A binder at this site on spore protein SP21, from Desulfovibrionaceae, faces mixed chemistry: a strand with backbone groups available for hydrogen bonding, a hydrophobic patch, and both acidic and basic side chains. Every structure and binding effect described for this 89-residue minibinder comes from computation, not from experiment.

Target sequence: MSEVAKKEAVKELSRFRPATDILEREDGFHIFMDMPGVSREDMAIDLEEDELTVTGRSDQCPLPGEKFVEAQFGACEYVRSISISDIVDRERIKASLENGVLELFLPKVEKVQPKRITIQAQ

Starting binder: SERLEELLERLFGYIFIDAPGDSPGAHIARMVIRLMEEAIALMPPEDQRELRAEQARLERRYPDDPRRQARDLRRALRRLLKRRAREAQ

Computed backbone of the complex, before any changes:
């Protein structure tokens, strides 16, 4: 008996990099990724050290599926990685998925203190 | 130096994506590498030696992957700066 049988299938999915736009603003980075056909329960956002990885899987891609159980499902997987730095406040990262577009907000760390105005490079 | 701090602030202000070849993401990674090279040149000799050795290792291991080189070199730089900050207290 194989524990792999509990998963029913191991699929080799076509992997795509989603079209991505990045807008830097004063409060942080706004990132938009086109992942048509991906639902929220099939999307994952993982942060390891300084690497943020977005994955999104769709079972309803129009491409031929490699699934052995449901043969007709065309599965695909979107994958994109972003290298971030300590300027991003990891505790306040936000994500929303609507109409096949993932919006990520990576807020910058706020500077907290009594203000003495200094000249800063932007 | 003040120029070093300016360069460090600038190079740590970038995020960049996994992008192939001639894409805009790859150009950003190469620009970050250039900024790091300028910053390294302003650091103490022992720090320069450590970071340039790491850069050479990354170029050998990932010769066609500027994003990976930039990410890992920036990691090395961050670790060194944190170590120096602890030593200065």
């Amino acid at each position: 008996m194989s524990e792999v049988a509990k998963k029913e299938a191991v699929k080799e999915l076509s992997r795509f990099r989603p079209a991505t736009d990045i807008l830097e603003r004063e409060d942080g980075f706004h990132i938009f990724m086109d992942m048509p056909g991906v639902s929220r329960e099939d999307m994952a956002i993982d942060l390891e050290e300084d690497e943020l990885t977005v994955t999104g899987r769709s079972d309803q891609c129009p491409l031929p599926g490699e699934k052995f159980v449901e043969a007709q499902f065309g599965a695909c997987e979107y994958v994109r990685s972003i290298s971030i730095s300590d300027i991003v406040d990891r505790e306040r990262i936000k994500a929303s998925l609507e109409n096949g577009v993932l919006e990520l907000f990576l807020p910058k760390v706020e500077k907290v203190q009594p203000k003495r105005i200094t000249i800063q490079a932007q | 130096s003040e120029r070093l701090e300016e360069l460090l602030e600038r190079l740590f202000g970038y995020i960049f994506i996994d992008a192939p070849g001639d894409s805009p993401g790859a150009h950003i990674a190469r620009m970050v590498i250039r900024l790091m090279e300028e910053a390294i040149a302003l650091m103490p000799p022992e720090d320069q030696r450590e970071l340039r050795a790491e850069q050479a290792r990354l170029e050998r291991r990932y010769p066609d992957d500027p994003r990976r080189q930039a990410r890992d070199l920036r990691r090395a730089l961050r670790r060194l700066l944190k170590r120096r900050a602890r030593e200065a207290q």

Each mutant is made from, and compared with, the best design so far, initially the starting binder.

## Mutant 1: I17A

Binder loop residue I17 rests against target I82. What does trimming it to alanine do?

Prediction: Computed binding goes down, and the binder cannot be placed reliably. Alanine probably offers I82 too little hydrophobic surface.

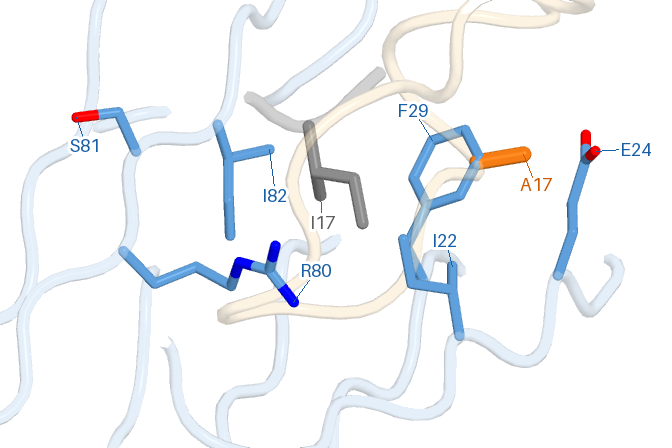
I17A is overlaid on the earlier pose near target I22 and I82, with the old side chain gray, the new one orange and target residues blue. In every panel, a dashed line is a polar contact in that particular model; the text counts only contacts that most of the models share.

## Mutant 2: F12Y

F12, in binder helix 1, hydrogen-bonds through its backbone to target S85. How does tyrosine fare?

Prediction: The change is computed to be unfavorable, leaving the complex uncertain. A backbone contact does not explain why an added hydroxyl should matter.

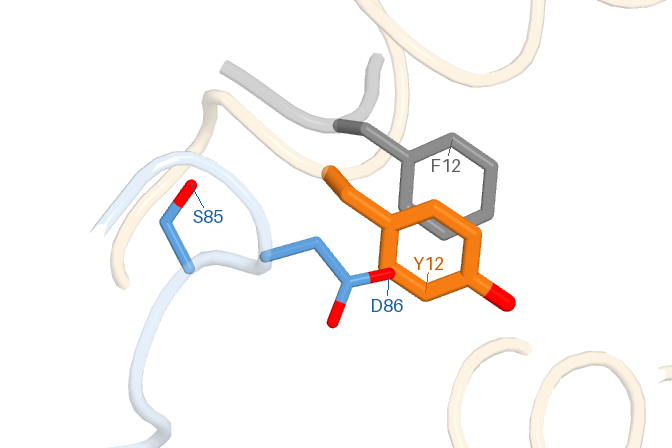
F12Y is shown beside target S85 and D86.

## Mutant 3: R74L

R74, in binder helix 4, hydrogen-bonds to the backbone of target I84. What happens with leucine?

Prediction: Predicted affinity decreases sharply, and no dependable arrangement emerges. The likely cause is that leucine's side chain cannot donate that bond.

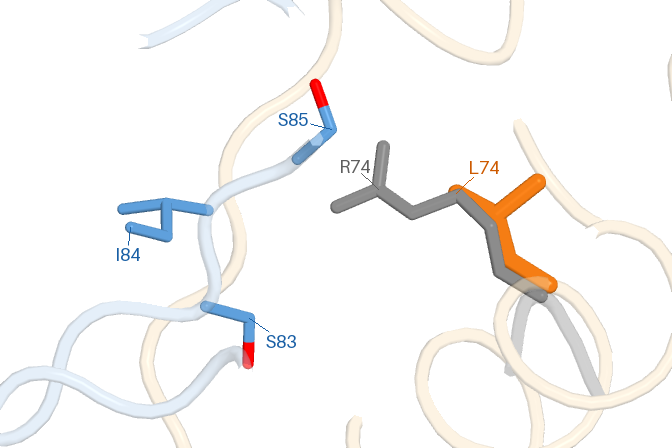
R74L is overlaid on the earlier pose near target S83, I84 and S85.

## Mutant 4: D18Y

Binder loop residue D18 forms salt bridges with target R17 and R80, plus backbone hydrogen bonds with R80 and S81. What does tyrosine do here?

Prediction: It is predicted to be damaging, with the binder's position unresolved. A bulky neutral ring presumably cannot replace a carboxylate paired with arginines.

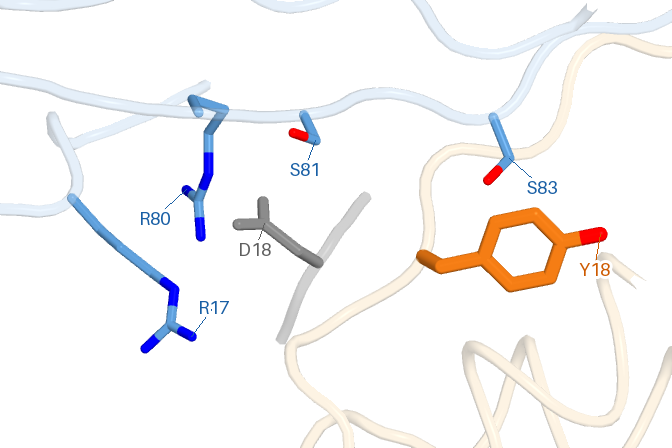
D18Y is overlaid on the earlier pose near target R17, R80 and S81.

## Mutant 5: E6I/F12M

In binder helix 1, E6 has no consistent target contact, while F12's backbone bonds to target S85. How do isoleucine and methionine fare together?

Prediction: The mutant is much less likely to bind, by the model, and has no trustworthy placement. The effects of removing the charge and the ring cannot be separated.

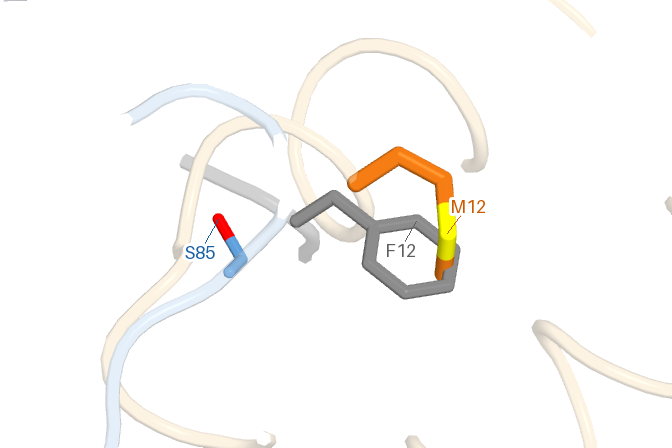
F12M is overlaid on the earlier pose near target S85.

## Mutant 6: I17D

Binder I17 lies against target I82. What follows from putting aspartate in this loop position?

Prediction: Predicted affinity decreases, and the new contacts are uncertain. A charged group is probably a poor neighbor for the nonpolar I82.

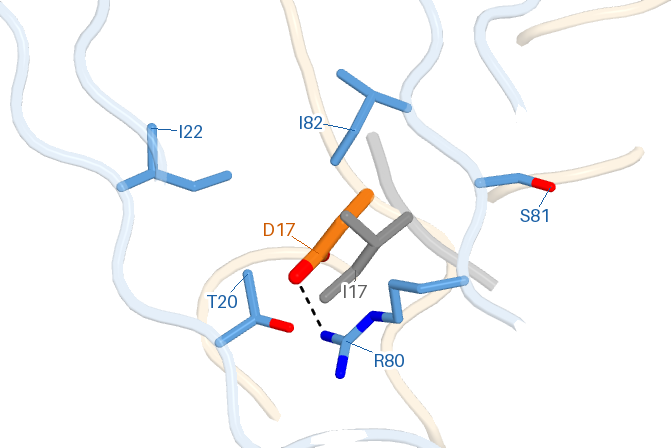
I17D is shown with target T20, I22, R80 and I82.

## Mutant 7: I15V

Binder loop residue I15 nestles among target I22, F29, I82 and I84. Does shortening it by one carbon matter?

Prediction: Computed binding goes down steeply, with no reliable complex. Valine may be too short to fill this hydrophobic patch.

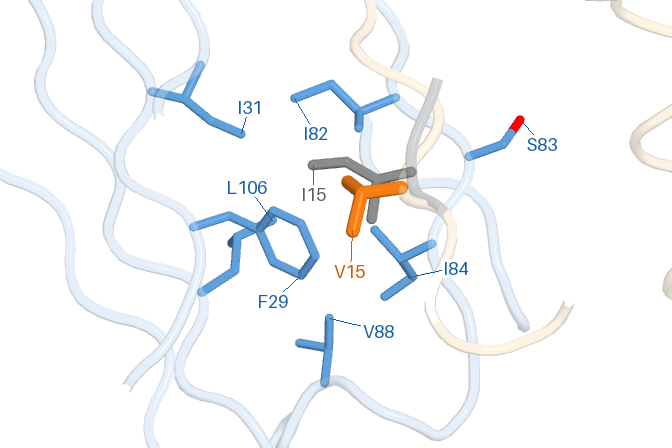
I15V is overlaid on the earlier pose near target F29, I82 and I84.

## Mutant 8: E9R/Y14F

Binder E9, in helix 1, grazes target K111, and binder loop residue Y14 brushes target S83 and S85. What comes of reversing the charge and removing the hydroxyl?

Prediction: The pair is computed to be highly unfavorable, and the geometry is unsettled. Repulsion from K111 could contribute, but neither change is isolated.

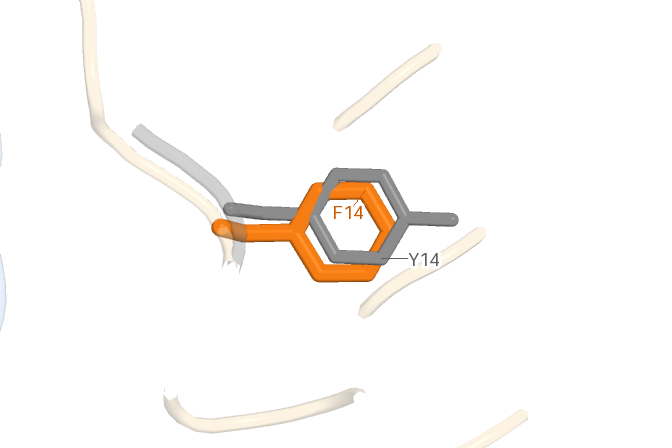
Y14F is overlaid on the earlier pose, with no target residue close enough to draw.

## Mutant 9: K82L

K82, in binder helix 4, has only marginal contact with target D86. How does leucine compare?

Prediction: Predicted affinity decreases greatly, and the binder finds no clear position. Positive charge may help near this acidic loop, though so slight a contact hardly explains the size of the loss.

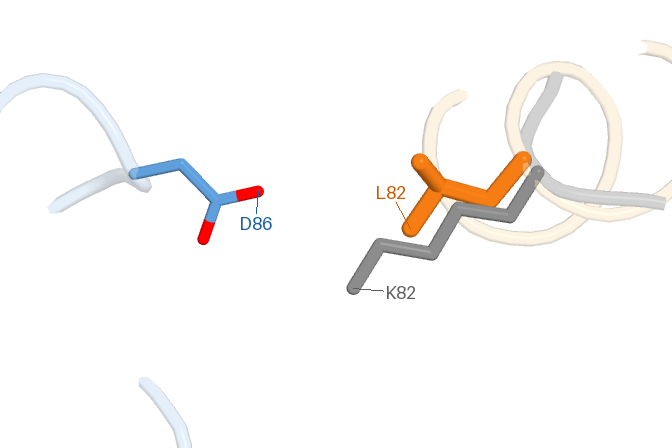
K82L is overlaid on the earlier pose near target D86.

## Mutant 10: E9M

Binder E9 just reaches target K111 from helix 1. What is the effect of methionine?

Prediction: The mutant is less likely to bind, by the model, and its placement is doubtful. A weak charge attraction may be lost, but the contacts offer little evidence.

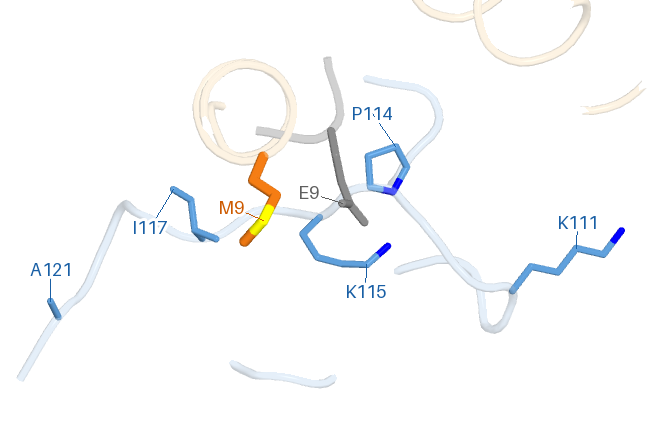
E9M is shown with target K111, P114 and K115.

## Mutant 11: R78A

R78, in binder helix 4, forms salt bridges with target E49 and D50. What if it becomes alanine?

Prediction: The change is predicted to be severely damaging, leaving no well-defined complex. Losing the charge pairs is the probable reason.

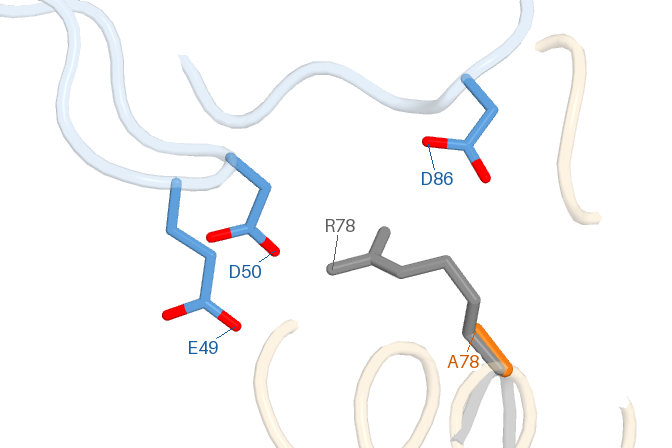
R78A is overlaid on the earlier pose near target E49, D50 and D86.

## Mutant 12: D18S

Binder D18 pairs with target R17 and R80 and bonds to the backbone of S81. How does a small, polar serine fare?

Prediction: Computed binding goes down markedly, and the contacts cannot be trusted. With both serine and tyrosine unfavorable, negative charge seems to matter more than size.

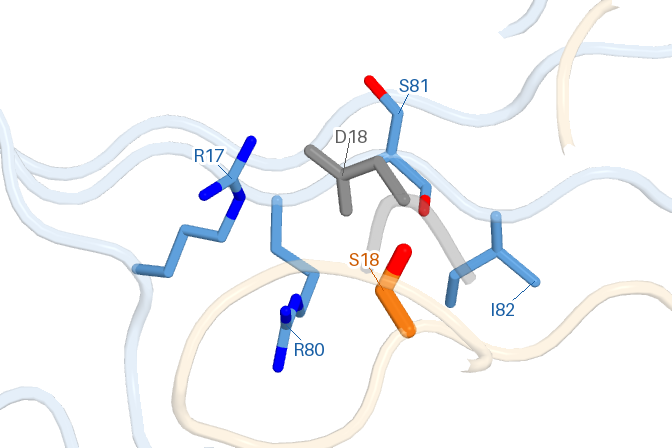
D18S is overlaid on the earlier pose near target R17, R80 and S81.

## Mutant 13: F16P

Binder loop residue F16 leans on target S83, and their backbones share a hydrogen bond. What does proline do?

Prediction: It is computed to be very unfavorable, with no convincing docked arrangement. Proline lacks an amide hydrogen and restricts the backbone, so it may disrupt the pairing as well as remove the aromatic contact.

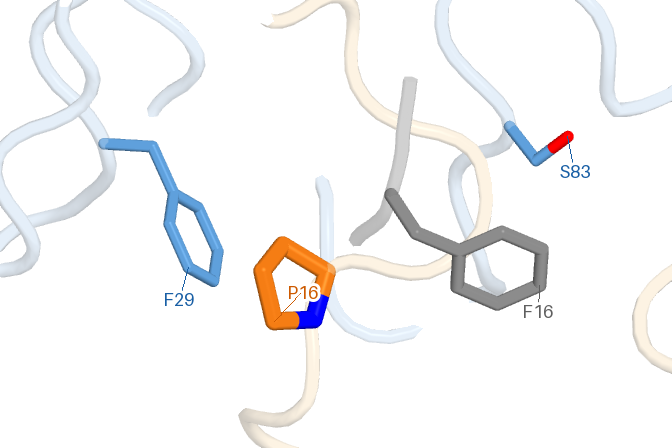
F16P is overlaid on the earlier pose near target F29 and S83.

## Mutant 14: R78H

Binder R78 pairs with the acidic target residues E49 and D50. What happens with histidine?

Prediction: Predicted affinity decreases sharply, and the binding mode is unclear. Shorter and mostly neutral, histidine probably cannot sustain the salt bridges any more than alanine can.

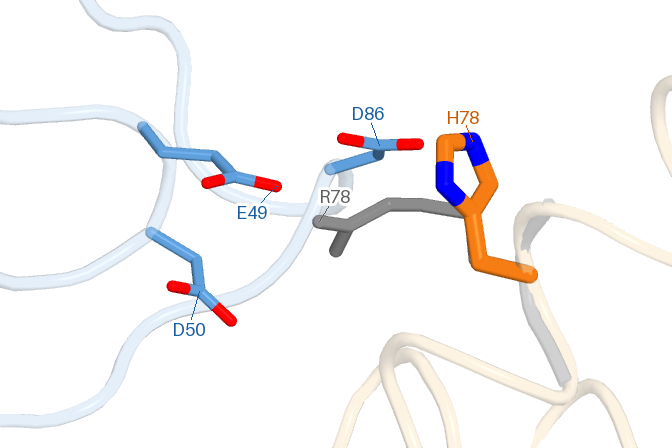
R78H is overlaid on the earlier pose near target E49, D50 and D86.

## Mutant 15: A19G

Binder loop residue A19 makes no lasting contact with the target. What does removing its methyl group do?

Prediction: Computed binding goes up, and A19G is carried forward. G19 only skims target R17 and R80, but binder I17 gains contacts with target T20 and R80. Glycine's backbone freedom may let the loop settle closer.

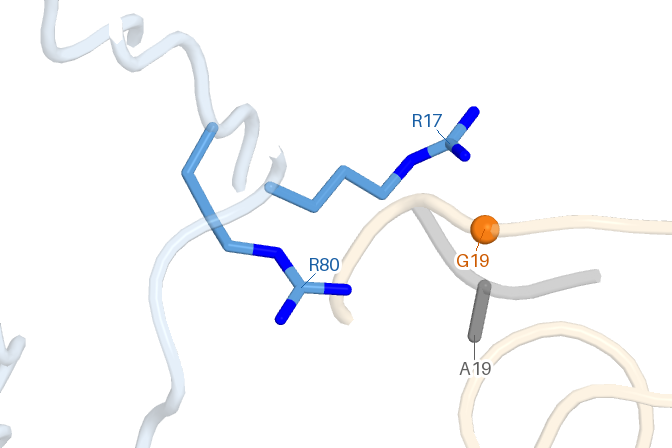
A19G is shown beside target R17 and R80.

## Mutant 16: F16R

Binder F16 sits against target S83 and pairs with its backbone. How does arginine fare in the loop that now carries G19?

Prediction: It is predicted to be strongly damaging, and the complex is poorly defined. Unlike proline, arginine can keep the backbone bond, which suggests that the phenyl ring itself matters.

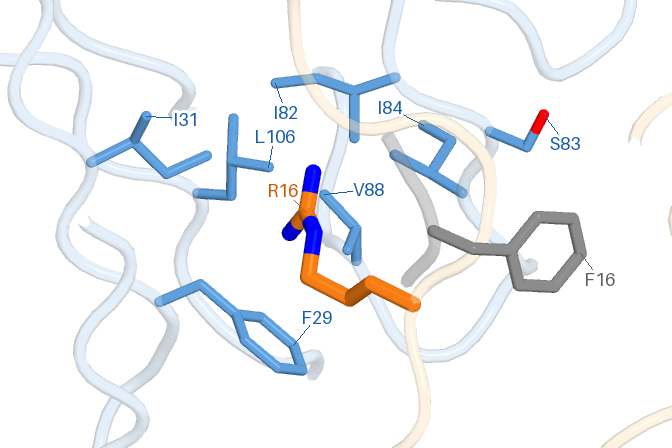
F16R is overlaid on the earlier pose near target F29, I82, S83 and I84.

## Mutant 17: I17A/R67Y

Binder I17 now contacts target T20, I22, R80 and I82. Binder R67, in helix 4, forms a salt bridge with target E51 and a hydrogen bond with S83. What do alanine and tyrosine do together?

Prediction: The pair is predicted to be advantageous, and both changes join the best design so far. A17 has only glancing contact with target R80, S81 and I82. Y67 lies across target E51, S81, I82 and S83, hydrogen-bonding to E51 and the S83 backbone. Elsewhere, binder R74 gains a hydrogen bond to target S83, while binder D18 loses its packing against target R80.

The ring's broad contact may outweigh the smaller side chain at position 17. However, R67Y is never tested alone, and the unfavorable single I17A mutant lacks G19.

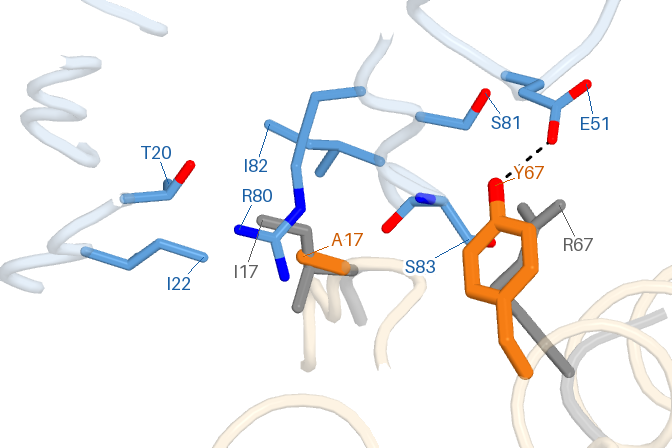
I17A/R67Y is shown with target E51, R80, S81, I82 and S83.

## Mutant 18: A17V

Binder A17 scarcely reaches target R80, S81 and I82. What is the effect of valine?

Prediction: Predicted affinity increases, and valine is kept. V17 fits against target R80 and I82, probably restoring nonpolar contact that alanine cannot supply. The backbone of binder G13 gains a hydrogen bond to target S85, while binder I15 and R71 lose their packing against target I82 and S83, respectively.

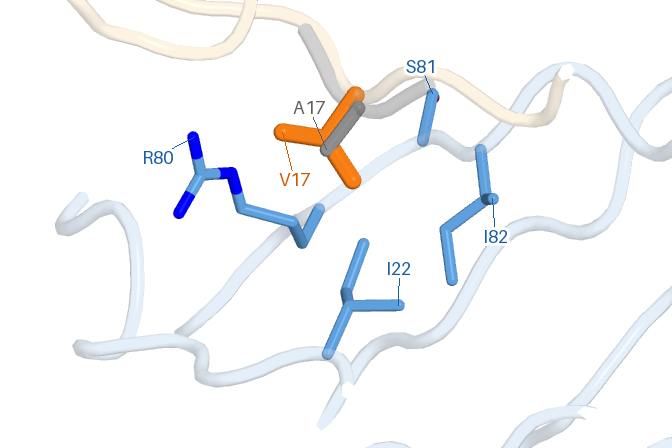
A17V is shown with target I22, R80, S81 and I82.

## Mutant 19: P20W

Binder loop residue P20 lightly brushes target R17. How does tryptophan compare?

Prediction: Computed binding goes down, so proline stays. W20 does rest against R17, so the contacts do not explain the loss. Proline may help shape the loop.

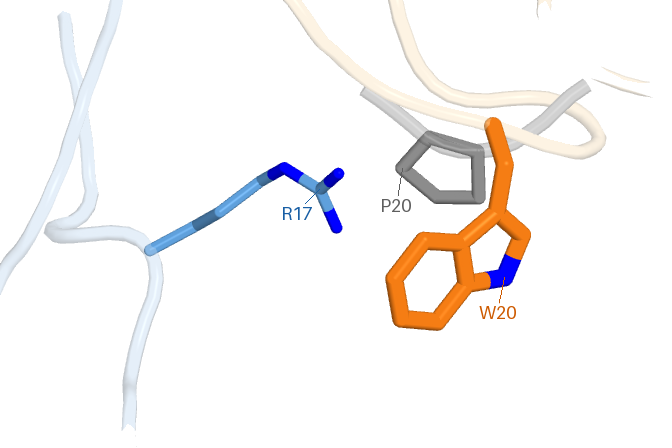
P20W is shown beside target R17.

## What the target wants

The best design overall is mutant 18, which carries I17V/A19G/R67Y and is far more likely to bind than the start, by the model.

Final sequence: SERLEELLERLFGYIFVDGPGDSPGAHIARMVIRLMEEAIALMPPEDQRELRAEQARLERRYPDDPYRQARDLRRALRRLLKRRAREAQ

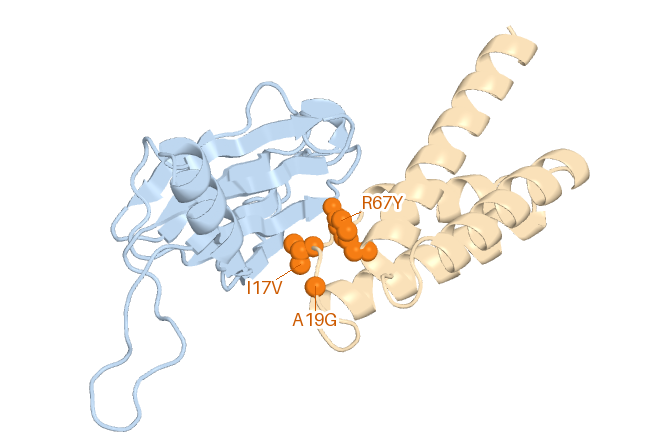
The final complex shows the target in pale blue and the binder in pale orange, with side chains that differ from the start as orange spheres.

The predictions favor a binder loop that pairs with the target backbone at S81 and S83. That loop does best with isoleucine at 15 for the hydrophobic patch, phenylalanine at 16, a branched nonpolar residue at 17, and aspartate at 18 for target R17 and R80, followed by glycine and proline. Valine and isoleucine at 17 are never compared directly. In helix 1, binder F12 is favored beside target S85 and D86.

On binder helix 4, the predictions favor tyrosine at 67, in the combination tested, and arginine at 74 for hydrogen bonds to target S83 and I84. Binder R71, R75, R78 and R79 meet the acidic patch formed by target E49, D50, E51 and D86, although only R78 among them is varied.

The predictions argue against shortening binder I15, placing proline or arginine at 16, putting an acid at 17, or removing the charge at 18, 74 or 78. Even binder positions with little contact, such as 9, 20 and 82, should not be assumed free to change.